# Nanobody substitutions against a Donghicola response regulatory domain

The target is a response regulatory domain-containing protein from Donghicola: MRVALIEDDDLHAEVVGRWMARESRVVFKRFHSATEFLDSLTSNDSDLPDVVFVDYHLGESTGAEFVTKIRGMTDARSDIGIVLFSGVDIVEFSEILEGLDVDGFLLKDDLSRERLTMVAGLAVQSSHRRQELSELKGR

The starting nanobody, numbered sequentially along its chain, is: QVQLQESGGGLVQPGGSLRLSCAASGSISQVNNYGWYRQAPGKQRELVAAIFNGGDTDYADSVKGRFTISRDNAKNTVYLQMNSLKPEDTAVYYCTAFIRGSIRSYWGQGTQVTVSS

Predicted structure:
């Protein structure tokens, strides 16, 4: 399982990275910005992540803008698993999330090794269902 | 609006112990996560230990079994118990705290730990 994280806060990024490094069959990469991540996608399609965790607060932009950009792509990149990774209350996000095509969310308040692994696995399953539907429609 | 103050640093002999403390003050709703970083001269800053609201912890391999992170939520304080200290542990130690709803973690100004005979 290939896991990407877009997170500029070192505390969360380094803990997530160490927890993922202890999981067998996980390849992990951290990006400091959405731009850095998007540049990596255009260089080699064979290295697509199975899931990307994206901080909702990306400085002057949001994770919502990132989701819209990924889902607007016309190839397999549009189907990658996306998890919003946020420090704010989910109730505040309910209306924002209603229009976003994401595969999960994880509150930084609820961060644990078990929750991280569970949310990643569910997001990958959700992404695989999206890929299957895309292939059926393309036939 | 949030301030972190480290204390408990100093000079200690190899094999000795120190306990670092970091108190968070200001406009604090809830501290979710704490971390301790260290930076030795000429080296990059390193995450030493972290503790989360649910009690999960994380340690760098170089300190595992010697250092213990703990927290007192009533005092908004995080601790680092450092045992079996080595010269390689010499660094400025920084605490960090992630407050609920914040964009980024807050940082203290650091406390010096020196391990020398």
């Amino acid at each position: 399982m290939r896991v990407a994280l877009i997170e500029d806060d070192d505390l969360h990024a380094e803990v997530v990275g160490r927890w993922m490094a202890r999981e067998s069959r996980v390849v992990f990469k951290r990006f400091h910005s959405a731009t850095e991540f998007l540049d990596s996608l255009t260089s080699n399609d064979s290295d697509l992540p199975d899931v990307v965790f994206v901080d909702y607060h990306l400085g002057e932009s949001t994770g919502a803008e990132f989701v819209t950009k990924i889902r607007g792509m016309t190839d397999a990149r549009s189907d990658i698993g996306i998890v919003l990774f946020s420090g704010v209350d989910i109730v505040e996000f309910s209306e924002i999330l209603e229009g976003l095509d994401v595969d999960g969310f994880l509150l930084k308040d609820d961060l644990s090794r078990e929750r991280l692994t569970m949310v990643a696995g569910l997001a990958v399953q959700s992404s695989h269902r999206r890929q299957e539907l895309s292939e059926l429609k393309g036939r | 609006q949030v301030q972190l103050q480290e204390s408990g640093g100093g000079l200690v002999q190899p094999g000795g112990s120190l306990r670092l403390s970091c108190a968070a003050s200001g406009s604090i709703s809830q501290v979710n996560n704490y971390g301790w970083y260290r930076q030795a001269p000429g080296k990059q800053r390193e995450l030493v230990a972290a503790i989360f609201n649910g009690g999960d912890t994380d340690y760098a391999d170089s300190v595992k079994g010697r250092f213990t992170i703990s927290r007192d939520n009533a005092k908004n304080t995080v601790y680092l118990q450092m045992n079996s200290l080595k010269p390689e542990d010499t660094a400025v130690y920084y605490c960090t705290a992630f407050i609920r709803g914040s964009i980024r973690s807050y940082w203290g100004q650091g406390t010096q730990v020196t391990v020398s005979s």

All structures and outcomes here come from computed predictions, not from measurements of binding.

1. What does I103→S do in the binder's CDR3? By the model, this candidate is about as likely to bind as the starting design, which remains the running best. Isoleucine rests against target H57, whereas the small, polar serine only grazes target D9 and D55. Binder R100 also picks up a contact with target D89. The H57 contact appears dispensable.

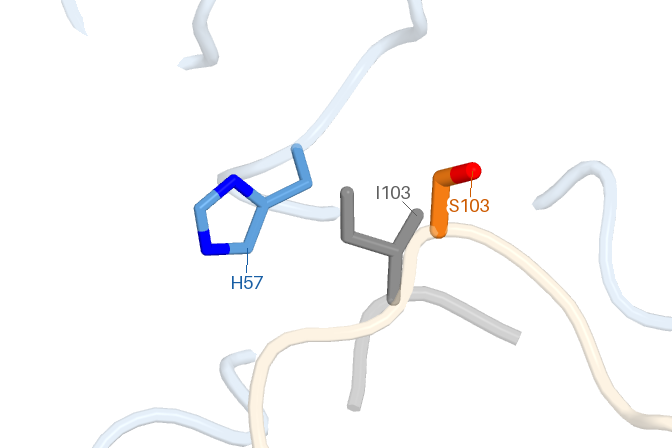
I103→S beside target H57, with the old side chain in gray, the new one in orange and target residues in blue. Each close-up shows one of several predicted models, with close polar atoms joined by dashes; only those that persist from model to model count as bonds in the text.

2. How does D58→N fare in CDR2? The model rates it much less likely to bind, and it is dropped. Aspartate forms salt bridges with target R18 and R22, but with the similarly shaped, neutral asparagine, the nanobody cannot be placed reliably. Losing the charge may contribute, though without a dependable structure this does not establish that the position needs an acid.

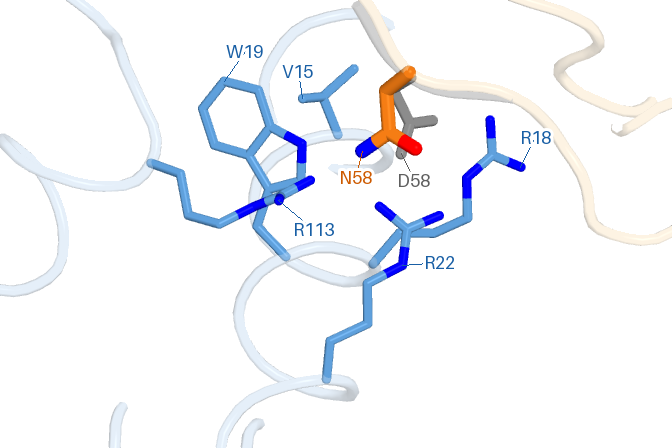
D58→N laid onto the earlier design's pose, with target V15, R18, W19, R22 and R113.

3. What happens with A50→Y, also in CDR2? Binding becomes far less likely in the prediction, so alanine stays. Its methyl group lightly touches target L11 and V15, and the tyrosine version has no trustworthy pose. A plausible reading is that the space between the two proteins here is too tight for an aromatic ring.

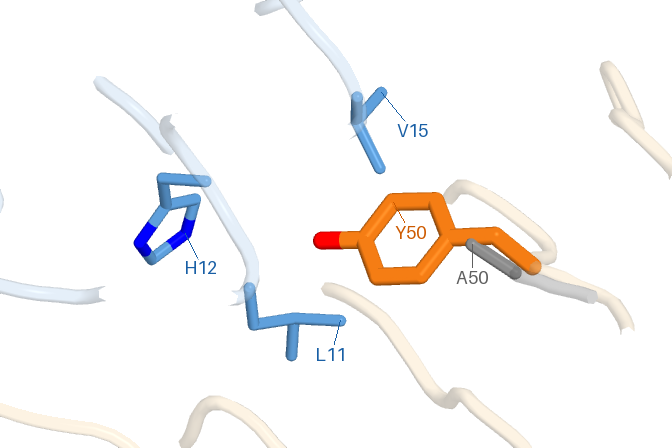
A50→Y with target L11, H12 and V15.

4. What about N32→L in CDR1? This candidate is more likely to bind, by the model, and becomes the running best. Asparagine hydrogen-bonds to target D109 and lies against it. Leucine gives up the bond but packs against both D109 and target G87, suggesting that surface fit matters more here than a polar partner. Elsewhere, binder R45 gains a salt bridge to target D10, binder L47 meets target L11, and binder N53 meets target D109.

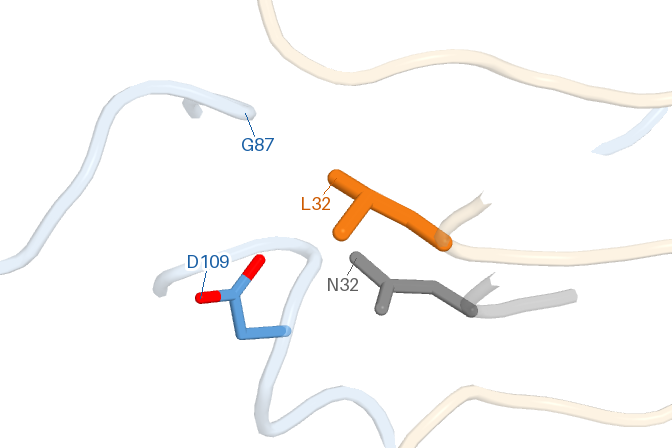
N32→L with target G87 and D109.

5. With L32 carried forward, what does S105→H do in CDR3? The predicted chance of binding hardly moves, and serine is kept. Both residues hydrogen-bond to target D9 through backbone and side chain, and histidine also lays its ring against target D9, L11 and H12. Losses elsewhere, including the salt bridge from binder R45 to target D10, may offset that added surface.

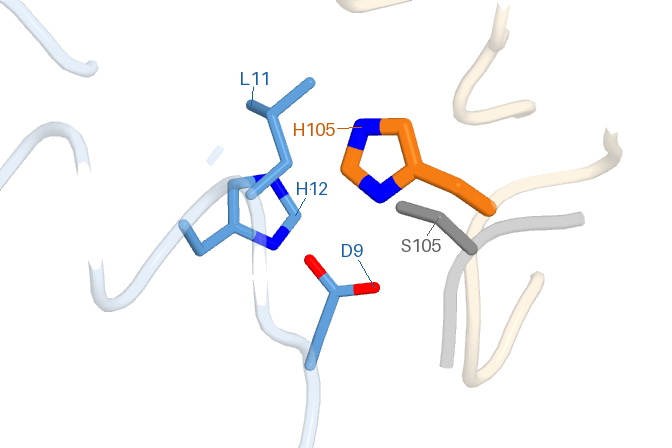
S105→H with target D9, L11 and H12.

6. How does I103→S play out in the design carrying L32? The model finds it about as likely to bind as the running best, which stands. Here isoleucine leans on target G59, while serine just brushes target E7, D9, D55 and H57. Binder R45 loses its salt bridge to target D10. The isoleucine has had different partners in the two backgrounds, and neither seems to matter much.

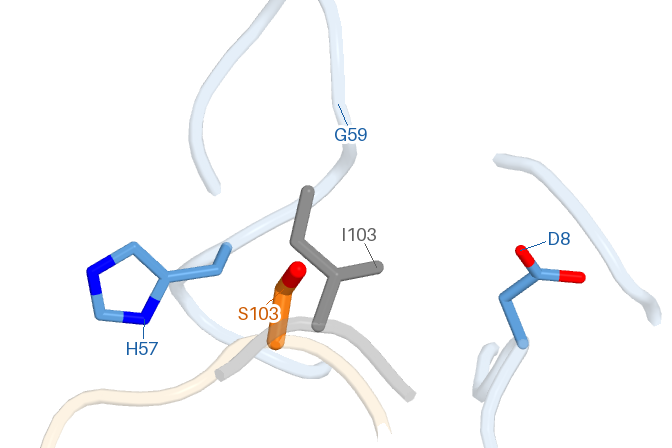
I103→S with target D8, H57 and G59.

7. What follows from L32→Y in CDR1? Predicted binding is essentially unchanged, so leucine remains. Tyrosine keeps the packing against target D109 but not against G87. Binder R100, meanwhile, trades its salt bridge with target D109 for one with D89. Position 32 seems to accept either an aliphatic or an aromatic surface.

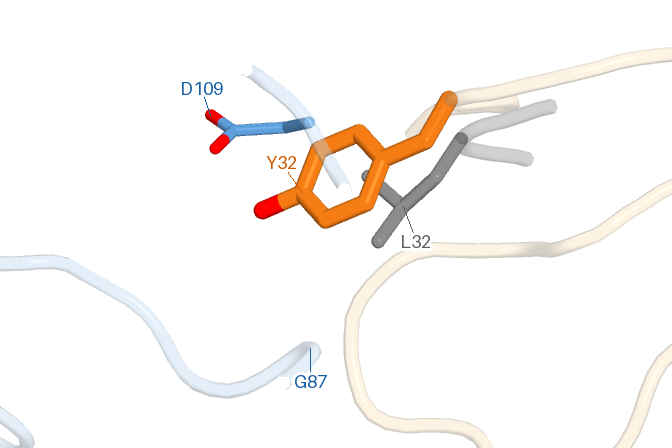
L32→Y with target G87 and D109.

8. What is the effect of Y34→W, further along CDR1? The model makes this candidate more likely to bind, and it takes over as the running best. Both rings make only glancing contact with target L11, so the direct contacts do not explain the gain. Binder N53 acquires a hydrogen bond to the backbone of target D109, while binder R100 leaves target D89. The larger ring may act indirectly, by adjusting the neighboring loops.

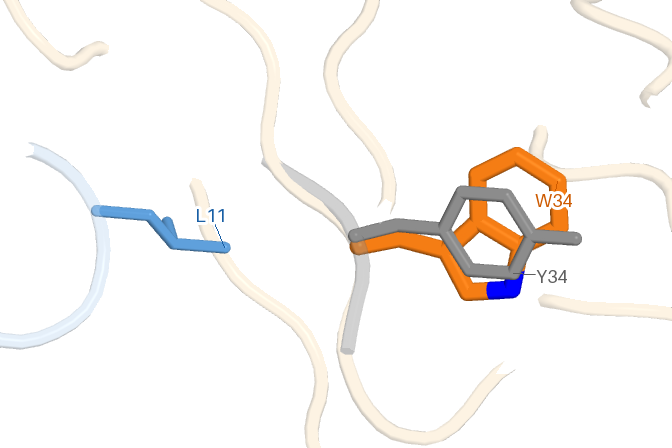
Y34→W with target L11.

9. With L32 and W34 in place, how does S102→A fare in CDR3? It is neither more nor less likely to bind, by the model, and is set aside. Neither serine nor alanine holds a lasting contact with the target, so removing the hydroxyl apparently takes nothing from the interface.

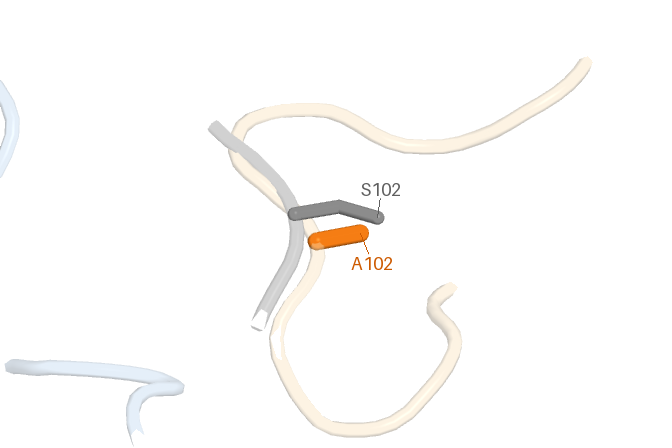
S102→A, with no target residue close enough to be drawn.

10. What does F52→L do in CDR2? Binding is predicted to be more likely, making this the new running best. Phenylalanine sits against a hydrophobic patch formed by target V15, W19 and L111. Leucine keeps W19 and L111 and lets go of V15. Elsewhere, binder D61 gains a salt bridge to target R22, and binder L47 loses touch with target L11. The smaller, branched side chain may fit the patch more comfortably, even though it touches less of it.

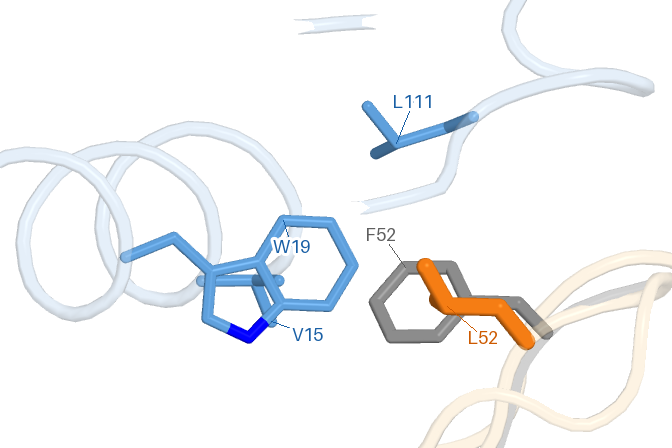
F52→L with target V15, W19 and L111.

11. And L52→Y at the same position? This candidate is much less likely to bind, by the model, so leucine is retained. The pose shifts, and tyrosine meets target V15 instead of W19 and L111. Binder N33 loses its hydrogen bonds to target H12 and the K108 backbone, and binder Y37 loses its bond to the target L11 backbone. A new bond from the backbone of binder G101 to target D109 does not make up for them. Since phenylalanine could occupy this patch, tyrosine's hydroxyl, which adds length and polarity, is the likely trouble.

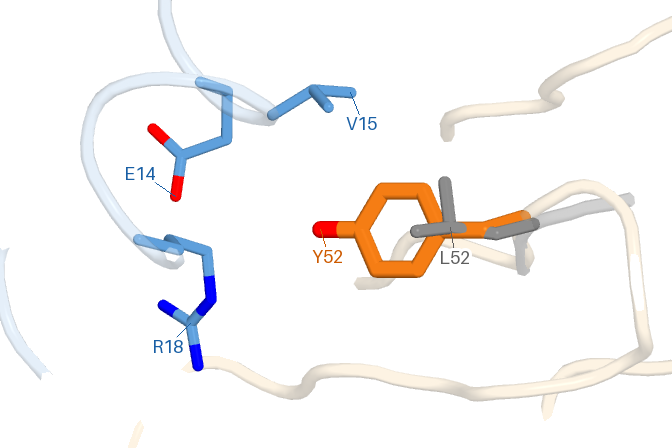
L52→Y with the old binder laid onto the new pose, showing target E14, V15 and R18.

12. How does D58→V fare in CDR2? The model sees about the same likelihood of binding, and the running best keeps its aspartate. Valine cannot form the salt bridges to target R18 and R22, but it preserves packing against R18 and W19 and adds V15. The backbone of binder Y59 also loses its hydrogen bond to target R22. Hydrophobic contact can apparently stand in for charge. Asparagine, tried in the starting design, may have offered too little of either.

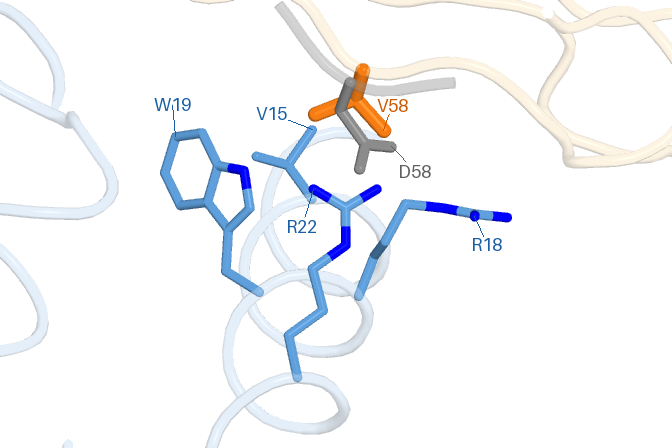
D58→V with target V15, R18, W19 and R22.

13. What comes of G35→D in CDR1? The predicted chance of binding falls sharply, and glycine stays. Glycine sits just within reach of target L11, while the aspartate version yields no reliable complex. The substitution probably forces both bulk and a negative charge into a small space beside a hydrophobic residue.

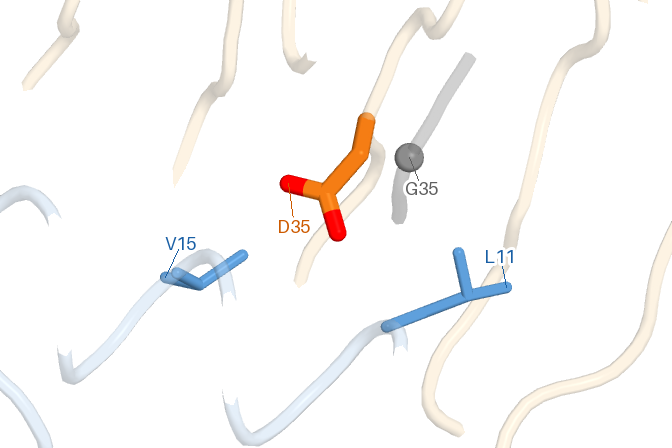
G35→D with target L11 and V15.

14. What about I103→T in CDR3? By the model, it is as likely to bind as the running best, give or take, and is not adopted. Threonine shares isoleucine's branching next to the backbone and keeps its contact with target H57. Together with the serine results, this suggests that position 103 need not be hydrophobic.

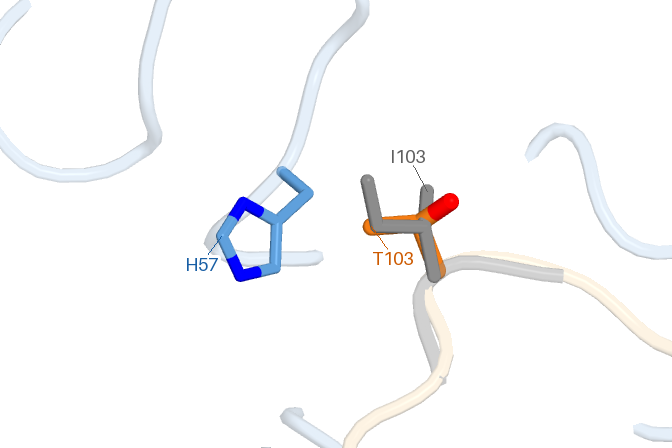
I103→T with target H57.

15. What does S102→F do next door? The prediction stays level, leaving the running best as it is. Serine only skims target G87 in this design, and phenylalanine finds no stable partner on the target. With alanine also neutral, this side chain seems to lie largely outside the interface.

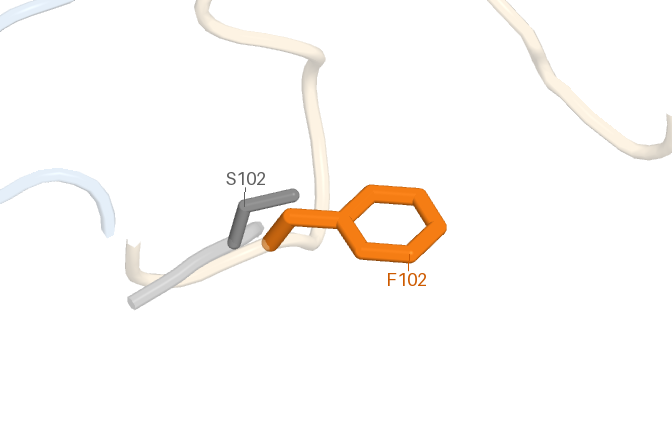
S102→F, with no target residue near enough to be shown.

16. How does F98→Y fare in CDR3? The model judges binding about equally likely, so phenylalanine is kept. Both rings nestle against target H12, G87 and K108. Binder Y37 gains a hydrogen bond to target E14, and binder I103 comes away from target H57. This site appears to have room for the added hydroxyl, without rewarding it.

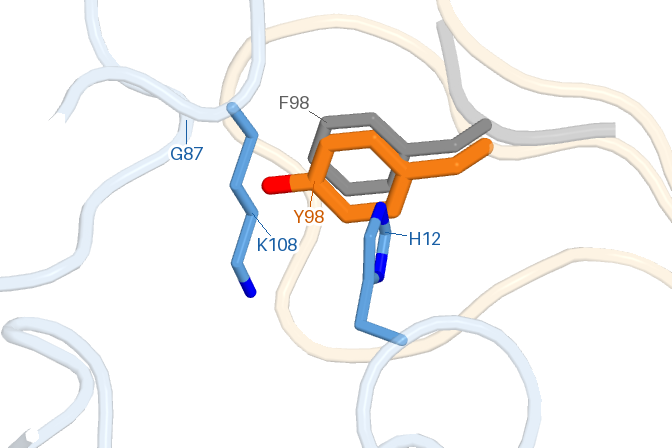
F98→Y with target H12, G87 and K108.

17. What happens with F98→V? The candidate is far less likely to bind in the model and is discarded. Valine still reaches target H12 but falls short of G87 and K108. Binder Y37 loses its hydrogen bond to the target D10 backbone while gaining one to E14, and binder L47 regains target L11. Because both aromatic residues perform alike, the site probably needs a broad ring to span it, and hydrophobicity alone is not enough.

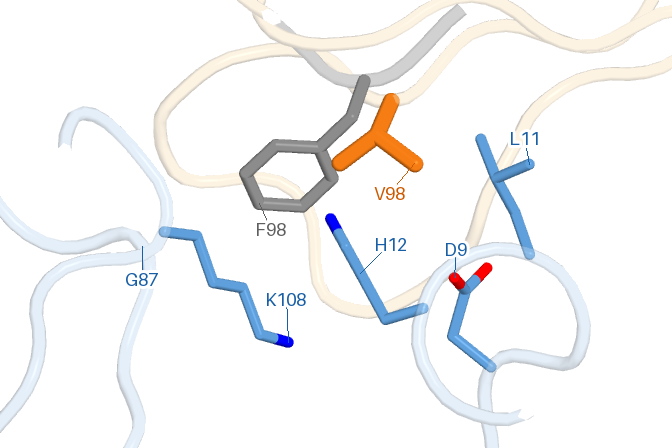
F98→V with target D9, L11, H12, G87 and K108.

18. What is the effect of N33→Y in CDR1? By the model, binding is much less likely, and asparagine stays. Asparagine hydrogen-bonds to target H12 and the K108 backbone. Tyrosine keeps the K108 bond and presses against H12, K108 and L111, but loses the bond to H12. In CDR2, binder N53 loses its bond to the target D109 backbone, and binder D56 loses both target S112 and the R113 backbone. The ring may wedge that loop away from the target.

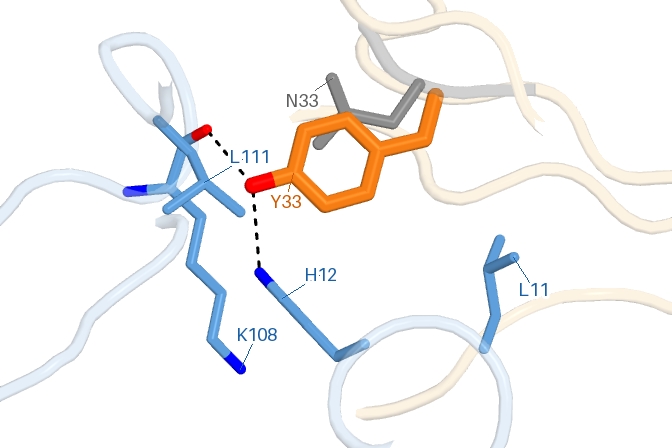
N33→Y with target L11, H12, K108 and L111.

The best design overall carries N32→L, Y34→W and F52→L. By the model, it is much more likely to bind than the starting nanobody, and its interface is predicted with confidence.

Its sequence is: QVQLQESGGGLVQPGGSLRLSCAASGSISQVLNWGWYRQAPGKQRELVAAILNGGDTDYADSVKGRFTISRDNAKNTVYLQMNSLKPEDTAVYYCTAFIRGSIRSYWGQGTQVTVSS

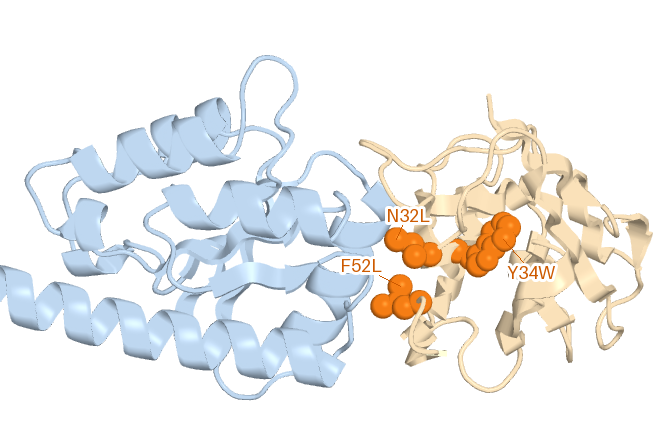
The whole final complex, with the target in pale blue, the binder in pale orange and the side chains that differ from the start as orange spheres.

What does this target want from a binder? The predictions favor an aromatic ring at binder position 98, spanning target H12, G87 and K108, and a compact hydrogen-bonding asparagine at 33. They favor leucine at 52, against target W19 and L111, and leucine or tyrosine at 32, against target D109. Tryptophan is preferred at 34, for reasons its direct contacts leave unclear. At 58, either aspartate pairing with target R18 and R22 or valine packing against target V15, R18 and W19 serves about equally.

The modelled interface also draws on binder residues that were never varied. Framework Y37 bonds to the backbone of target D10 and L11, L47 lies against target E14 and R18, and D61 pairs with target R22. In CDR3, R100 pairs with target D109, and G101 bonds backbone to backbone with target G87. Binder positions 102 and 103 tolerate every substitution tried, and 105 accepts serine or histidine, both bonding to target D9.

The predictions argue against tyrosine at binder positions 33, 50 and 52, aspartate at 35, asparagine at 58 and valine at 98. Near target L11 and V15, they favor keeping binder G35 and A50 small.